# Shaping a minibinder against a bacterial Rieske domain

A site made of strands and loops poses a mixed chemical problem. Its nonpolar side chains lie among polar groups and exposed backbone, so a binder must cover the former while replacing the hydrogen bonds that the latter make with water. Here the target was a bacterial Rieske domain-containing protein, and the binder was a helical design of 90 residues.

Target sequence: MTEEFIQVADITDIEINQSQSVSIEEVDILICNTDSGFFAVEDKCSHADIPLCGGQIVGNYITCPVHGAVFDLTDGSVQSPPAFEDLITFEIKIEGTSISVKKPF

Starting binder: GRSREDLERFIRIYIEFNRRFYEELERTGDLEEAFERVSEELSRKYEGEEMFELVEELFEEVAEYYLEEGEFSERVFAYPLNATLDELRQ

The two are predicted to dock like this:
């Protein structure tokens, strides 16, 4: 029910094909700058509970830096093993240069 | 550097190779056999495609690192993938 957004990043700090991990109430969220814009996903590879931060971004995909699993950032969908579950995605809002994420709880 | 289309072609072929590689690795328990079988299979589908050749080289390097280290680690997959992507963007 809450519509609260929390400012977590600035678009000028995240270059295209780069990402930044931020935390809201113990949930780690990866803010990704892609060819199609900014997306936010849980900063956890679904395979091994490790951070996705540091994975390569190609188009709208991100690779897991440890095992090479691939996810589609636009909807969180898993694209390759060893991951078999989608990522949780988050709604973001950009106002000026500020990036805010809808509070998950 | 390579076009966005080439990068996207590369990652899509990587996804397919990765899926088939894991299936064969799970079935055989042998990383080198899994690589050789998937490489032969997908060579027929992607005959002559430069991006496929790059994916194949990537997985060949993965197999070499695995034989040297005796385990799957961040280095085994991340370094060859990152190196290839860095080259393509250059």
């Amino acid at each position: 029910m809450t519509e609260e957004f929390i400012q977590v990043a600035d678009i000028t700090d995240i270059e295209i094909n780069q990402s930044q991990s931020v935390s809201i109430e113990e949930v780690d969220i990866l803010i990704c700058n892609t060819d199609s814009g900014f997306f936010a996903v849980e900063d956890k590879c679904s395979h091994a509970d490790i951070p996705l931060c540091g994975g390569q971004i190609v188009g709208n995909y991100i690779t897991c830096p440890v095992h090479g699993a691939v996810f589609d950032l636009t909807d969180g969908s898993v694209q390759s093993p060893p991951a078999f579950e989608d990522l949780i995605t988050f709604e973001i809002k950009i106002e000026g240069t500020s990036i805010s994420v809808k509070k998950p709880f | 550097g390579r076009s966005r289309e080439d990068l996207e072609r590369f990652i899509r072929i990587y996804i397919e190779f990765n899926r088939r590689f894991y299936e064969e690795l799970e079935r055989t328990g042998d990383l080198e056999e899994a690589f050789e079988r998937v490489s032969e299979e997908l060579s027929r589908k992607y005959e002559g495609e430069e991006m496929f050749e790059l994916v194949e080289e990537l997985f060949e390097e993965v197999a070499e690192y695995y034989l040297e280290e005796g385990e799957f680690s961040e280095r085994v997959f991340a370094y060859p993938l990152n190196a290839t992507l860095d080259e393509l963007r250059q």

All structures and effects on binding described here came from computational prediction, not from laboratory measurement.

The binder faced the target with helices 1 and 4. Each variant was compared with the reference, meaning the best design up to that point. Target residues are always labelled as such; all others belong to the binder.

## 1. S73D and L81N

Put simply, S73D with L81N was predicted to make the binder stick far less tightly. L81 in helix 4 had rested against target T63, whereas loop residue S73 had no stable partner. The variant could not be placed reliably, so lost nonpolar packing was only a plausible explanation.

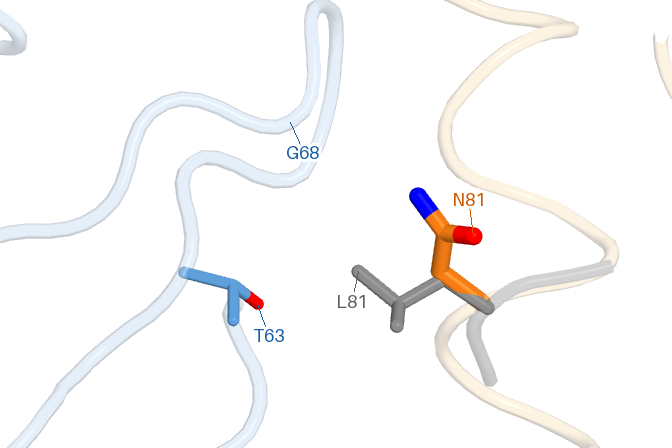
L81N, laid onto the earlier pose near target T63 and G68, with the old side chain gray, the new one orange and target residues blue. Throughout, dashed lines are the polar contacts of just the one model drawn; only those that persist from model to model count as bonds in the text.

## 2. N18D and R89Y

For N18D with R89Y, the computed consequence was worse binding. In helix 1, D18 traded a hydrogen bond to the backbone of target G68 for one to target S80. In helix 4, Y89 kept arginine's bond to the backbone of target I57 but lost that to target Q56. Either exchange could have been costly.

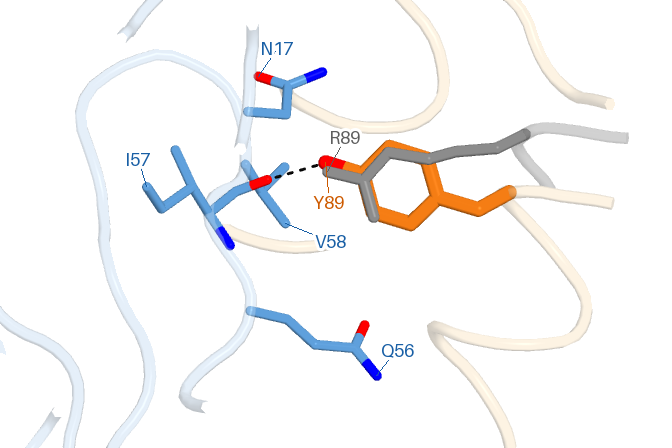
R89Y beside target N17, Q56, I57 and V58.

## 3. R4N, I11R and R89M

Next came R4N, I11R and R89M, and the prediction was greatly reduced binding. No dependable pose emerged. In the reference, R4 formed a salt bridge with target D35, I11 covered target V58 and Y61, and R89 supplied hydrogen bonds, so several kinds of interaction were disturbed at once.

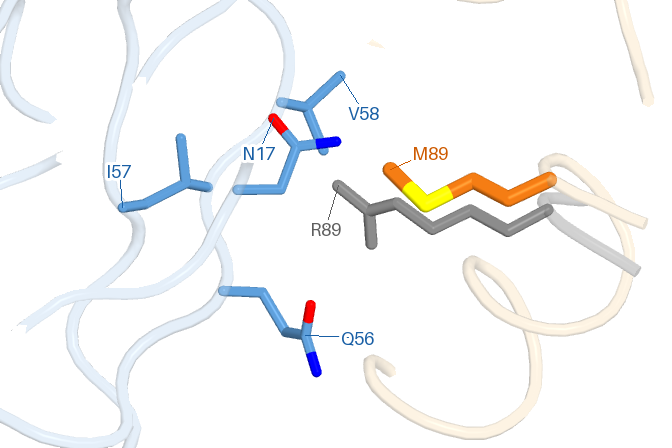
R89M beside target N17, Q56, I57 and V58.

## 4. L7G, I11E and R12E

Where L7G, I11E and R12E were made, modelled affinity fell steeply, leaving the pose uncertain. L7 had grazed target V58, and R12 had hydrogen-bonded to target Y61. Glycine may have loosened helix 1, while a carboxylate probably suited I11's nonpolar surroundings poorly.

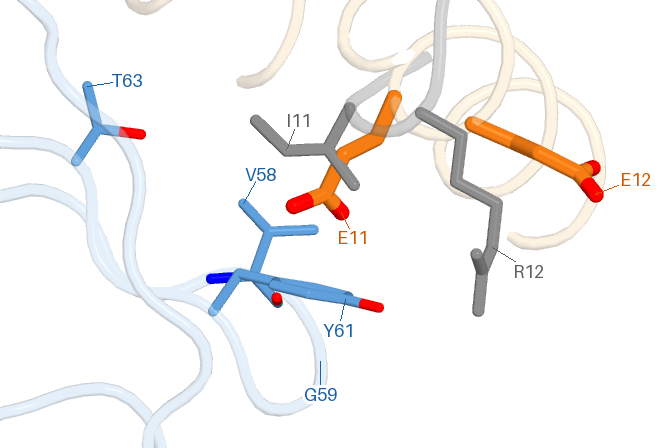
I11E and R12E near target V58, G59, Y61 and T63.

## 5. E56V and N82H

The E56V, N82H variant seemed, by prediction, to bind more strongly than the reference. N82 had engaged only target Q56. The larger, still polar histidine stayed against that residue, reached target P65 and hydrogen-bonded to target T63, although E74 lost contact with target V66. V56 in helix 3 made no lasting target contact, but its contribution could not be separated. Both substitutions were carried forward.

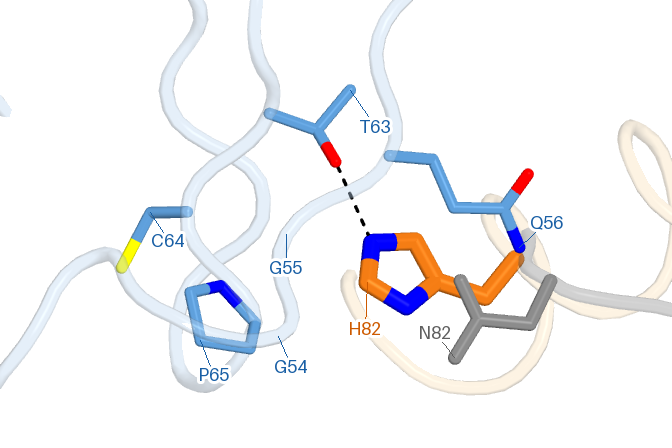
N82H among target Q56, T63 and P65.

## 6. E74D and L85I

In short, E74D with L85I was expected to leave the binder sticking much as before. In the new reference, E74 hydrogen-bonded to target H47; the shorter aspartate lost that bond but lay against target H67 and P82. Further along helix 4, isoleucine covered target Q56 and V58 as leucine had. Neither was kept.

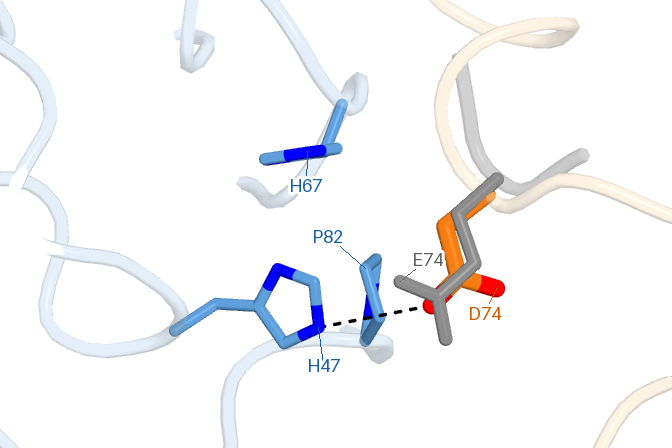
E74D near target H47, H67 and P82.

## 7. R4E and A78L

The predicted consequence of R4E with A78L was that binding worsened. E4 replaced the salt bridge to target D35 with a meeting of like charges, despite gaining a bond to the backbone of target G59. A78 had fitted against target V66 and H67, whereas leucine only brushed that loop. Repulsion, excess bulk or both may have mattered.

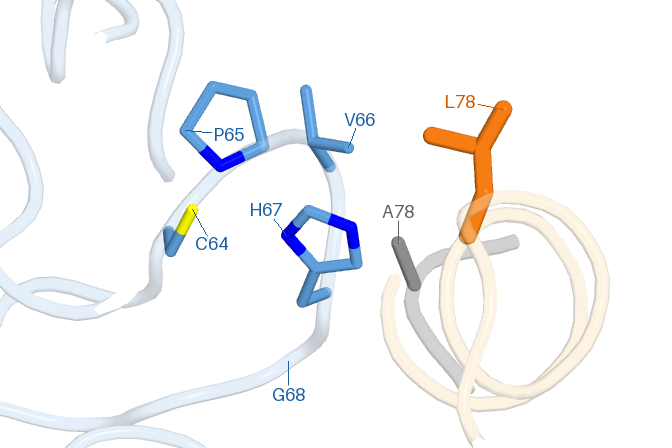
A78L beside target P65, V66 and H67.

## 8. R12L and H82F

For R12L with H82F, the computed call was reduced binding. L12 still touched target Y61 but could not hydrogen-bond to it. F82 spread onto target G55 and C64 while giving up bonds to target Q56 and T63. Broader packing apparently did not repay the lost polar interactions.

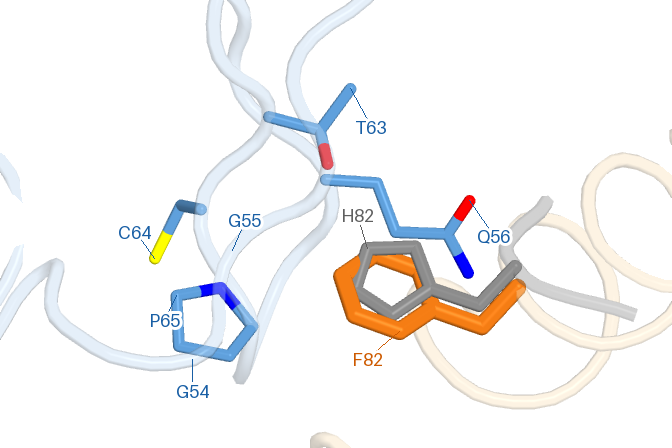
H82F among target G55, Q56, T63, C64 and P65.

## 9. E61K, R75E and L85I

With E61K, R75E and L85I, predicted affinity was roughly preserved. Position 61 in helix 3 had no steady target partner, and position 75 lay against target V66 with either charge, perhaps through its methylene groups. I85 retained leucine's contacts, and R89 gained one with target N17. The reference stayed unchanged.

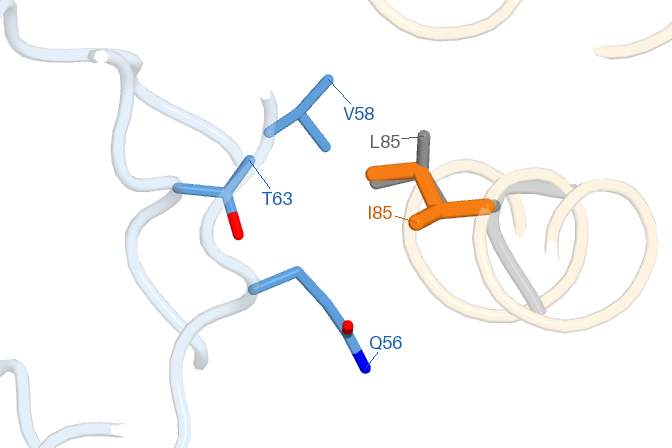
L85I beside target Q56, V58 and T63.

## 10. I15S, F77H and L81N

The I15S, F77H, L81N variant appeared in the model to bind far less strongly, with no trustworthy pose. I15 had nestled among target Y61, V70 and Q79, L81 had covered target T63 and G68, and F77 had only skimmed target H67. Smaller polar residues at 15 and 81 probably stripped away central packing.

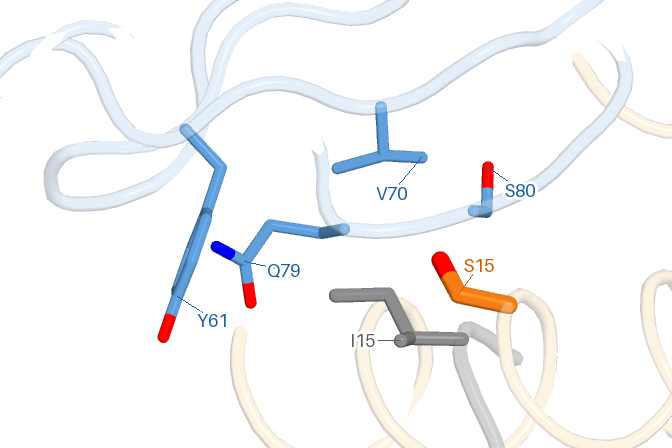
I15S near target Y61, V70, Q79 and S80.

## 11. E8V, R75E and L85I

Put simply, E8V, R75E and L85I were predicted to make the binder stick more tightly. All three positions kept their contacts, and R89 again reached target N17. Comparison with variant 9 pointed toward E8V, although that variant also carried E61K. Since valine, like glutamate, only grazed target V58 and G59, the contacts did not explain the gain. All three entered the reference.

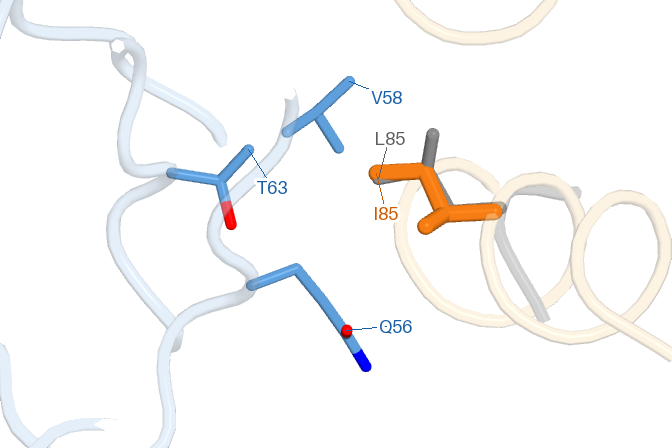
L85I beside target Q56, V58 and T63.

## 12. E74Y, E75S and I85Q

For E74Y, E75S and I85Q, the computed result was much worse binding. Y74 lost the bond to target H47, S75 scarcely reached target V66, and Q85 no longer covered target V58. H82 also shifted, losing its bond to target T63. These losses along helix 4 apparently outweighed a few new contacts.

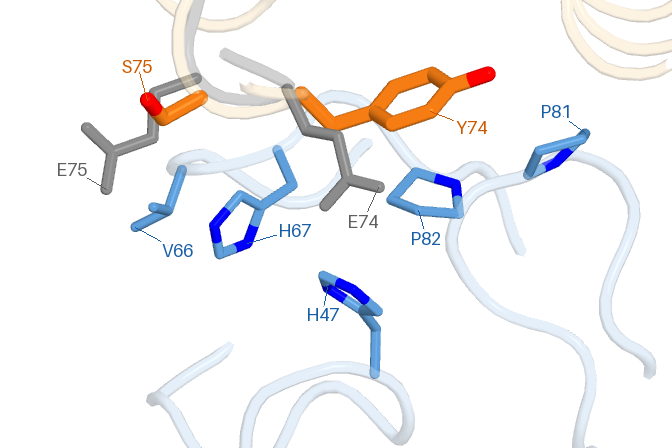
E74Y and E75S near target H47, V66, H67 and P82.

## 13. E47G and E74D

Next were E47G and E74D, with a prediction of essentially unchanged binding. Loop position 47 had no regular target contact in either form. D74 again exchanged the bond to target H47 for packing against target H67, suggesting that this bond was replaceable. The reference stood.

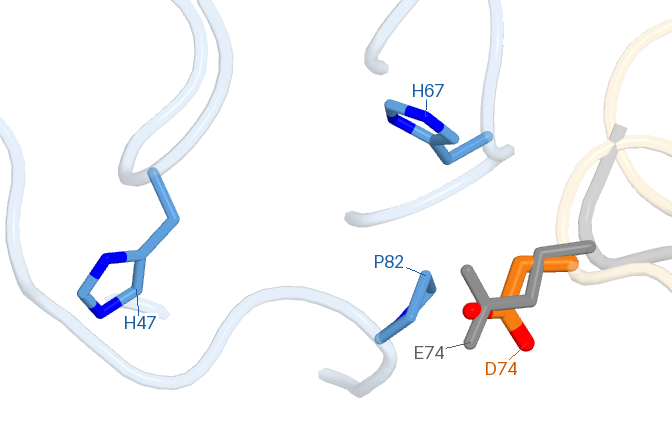
E74D near target H47, H67 and P82.

## 14. Y14V, I15M and L81A

Where Y14V, I15M and L81A were made, expected affinity dropped sharply, and no reliable complex emerged. Y14 had touched target V70 and hydrogen-bonded to the backbone of target G68, a bond that valine's side chain cannot make. All three replacements were nonpolar, so hydrophobicity alone seemed insufficient without suitable shape and reach.

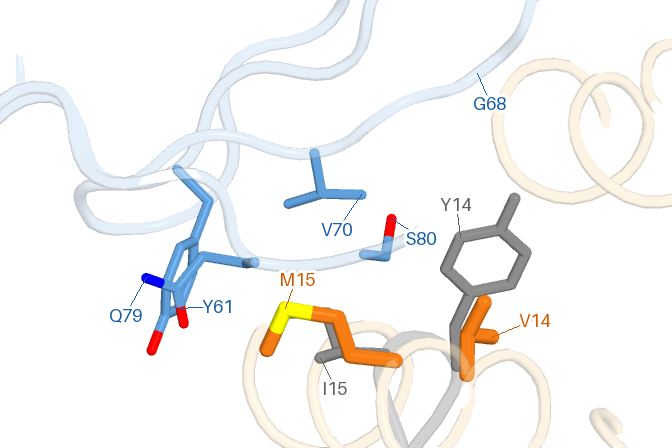
I15M and Y14V near target Y61, G68, V70 and Q79.

## 15. R12K and Y22H

The R12K, Y22H variant seemed, by computation, to bind about as strongly as the reference, and was not adopted. Lysine leaned on target Y61 without arginine's hydrogen bond, while histidine replaced tyrosine against target P81. Retained packing may have sufficed at both helix 1 positions.

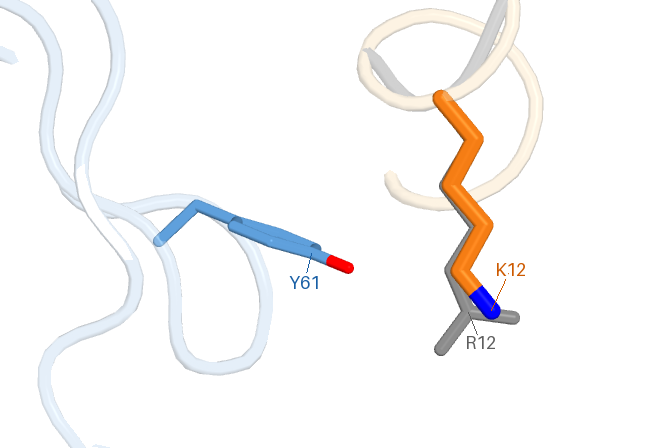
R12K beside target Y61.

## 16. L7K and R89A

In plain terms, L7K with R89A was predicted to loosen binding greatly. K7 made fuller contact with target V58 than leucine had, but A89 gave up all contact with target N17, Q56 and I57. Losing arginine's reach was the likelier cause, although a charge beside the target valine could also have hurt.

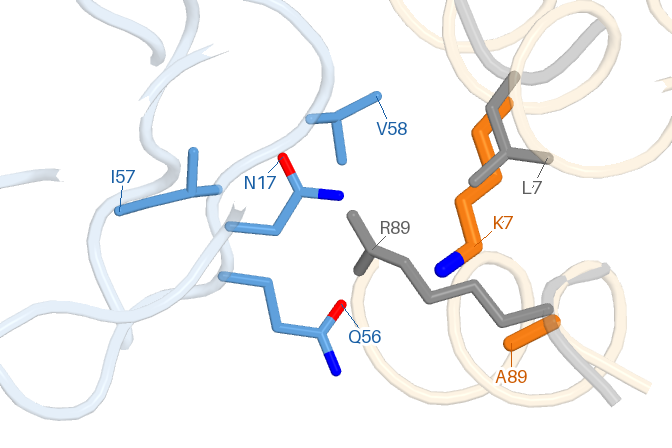
R89A and L7K near target N17, Q56, I57 and V58.

## 17. E74D, H82N and D86N

The modelled consequence of E74D, H82N and D86N was that binding held. N82 lost contact with target P65 but kept the bond to target T63, and N86 bonded to target Q56 as aspartate had. D74 behaved as before. Histidine itself therefore seemed unnecessary in this setting, though the reference was retained.

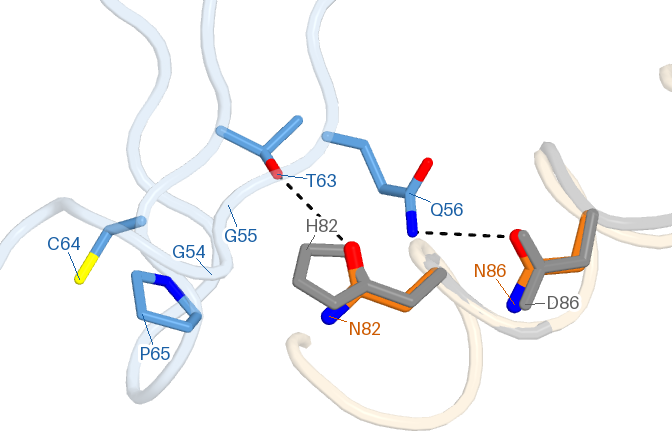
H82N and D86N near target Q56, T63 and P65.

## 18. I15R, R19Q and R89E

For I15R, R19Q and R89E, the predicted call was severely reduced binding, without a credible pose. The substitutions put a charge in I15's largely nonpolar seat, shortened the side chain that had bonded to the backbone of target Q79, and reversed the charge at 89. Any of these could have contributed.

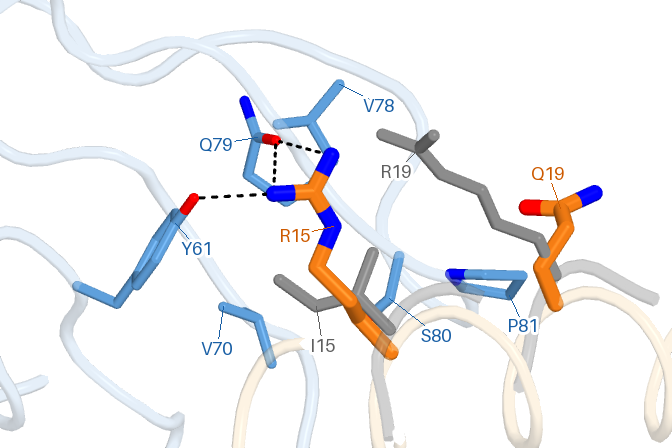
I15R and R19Q near target Y61, V70, Q79 and S80.

## 19. H82N and R89M

With H82N and R89M, computed affinity slipped. N82 again kept its bond to target T63, whereas M89 lost arginine's hydrogen bonds and merely brushed target I57 and V58. Because H82N had been tolerated in variant 17, R89M was the more probable cause.

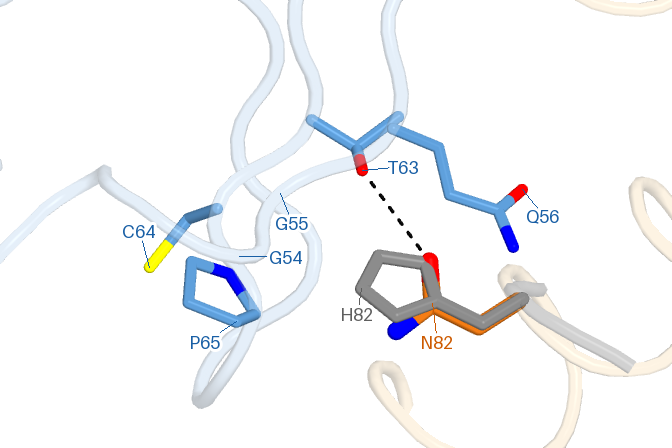
H82N among target Q56, T63 and P65.

## The resulting design

The best design was variant 11, carrying E8V, E56V, R75E, N82H and L85I. It was predicted to bind better than the starting binder, and its interface was modelled with confidence.

Final sequence: GRSREDLVRFIRIYIEFNRRFYEELERTGDLEEAFERVSEELSRKYEGEEMFELVVELFEEVAEYYLEEGEFSEEVFAYPLHATIDELRQ

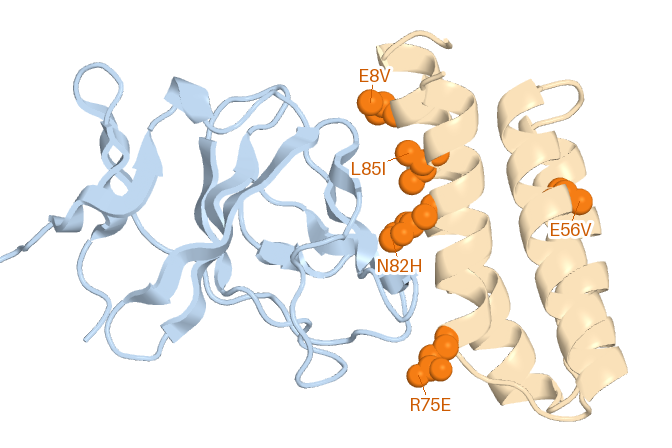
The whole final complex, with the target pale blue, the binder pale orange and side chains that differ from the start as orange spheres.

## What this target wants from a binder

The predictions favored a closely fitted nonpolar centre: I11 and I15 over the patch formed by target V58, Y61 and V70, L81 against target T63 and G68, and isoleucine or leucine at 85 against target V58. Because substitutions always came in groups, these individual preferences remained inferences.

Around that centre, they favored polar side chains that reached specific partners. Y14 bonded to the backbone of target G68, R19 to that of target Q79, and R89 to target Q56 and the backbone of target I57. R4 paired with target D35, while histidine or asparagine at 82 bonded to target T63. There was latitude for lysine at 12, histidine at 22, aspartate at 74, either charge at 75 and asparagine at 86. Valine at 8 may have helped, for unclear reasons.

The changes to avoid, by these predictions, were charged, polar or undersized residues in the centre, an acid facing target D35, bulk at 78 and a ring unable to hydrogen-bond at 82. Every variant that replaced R89 was also predicted to bind less well, which argued for keeping arginine there.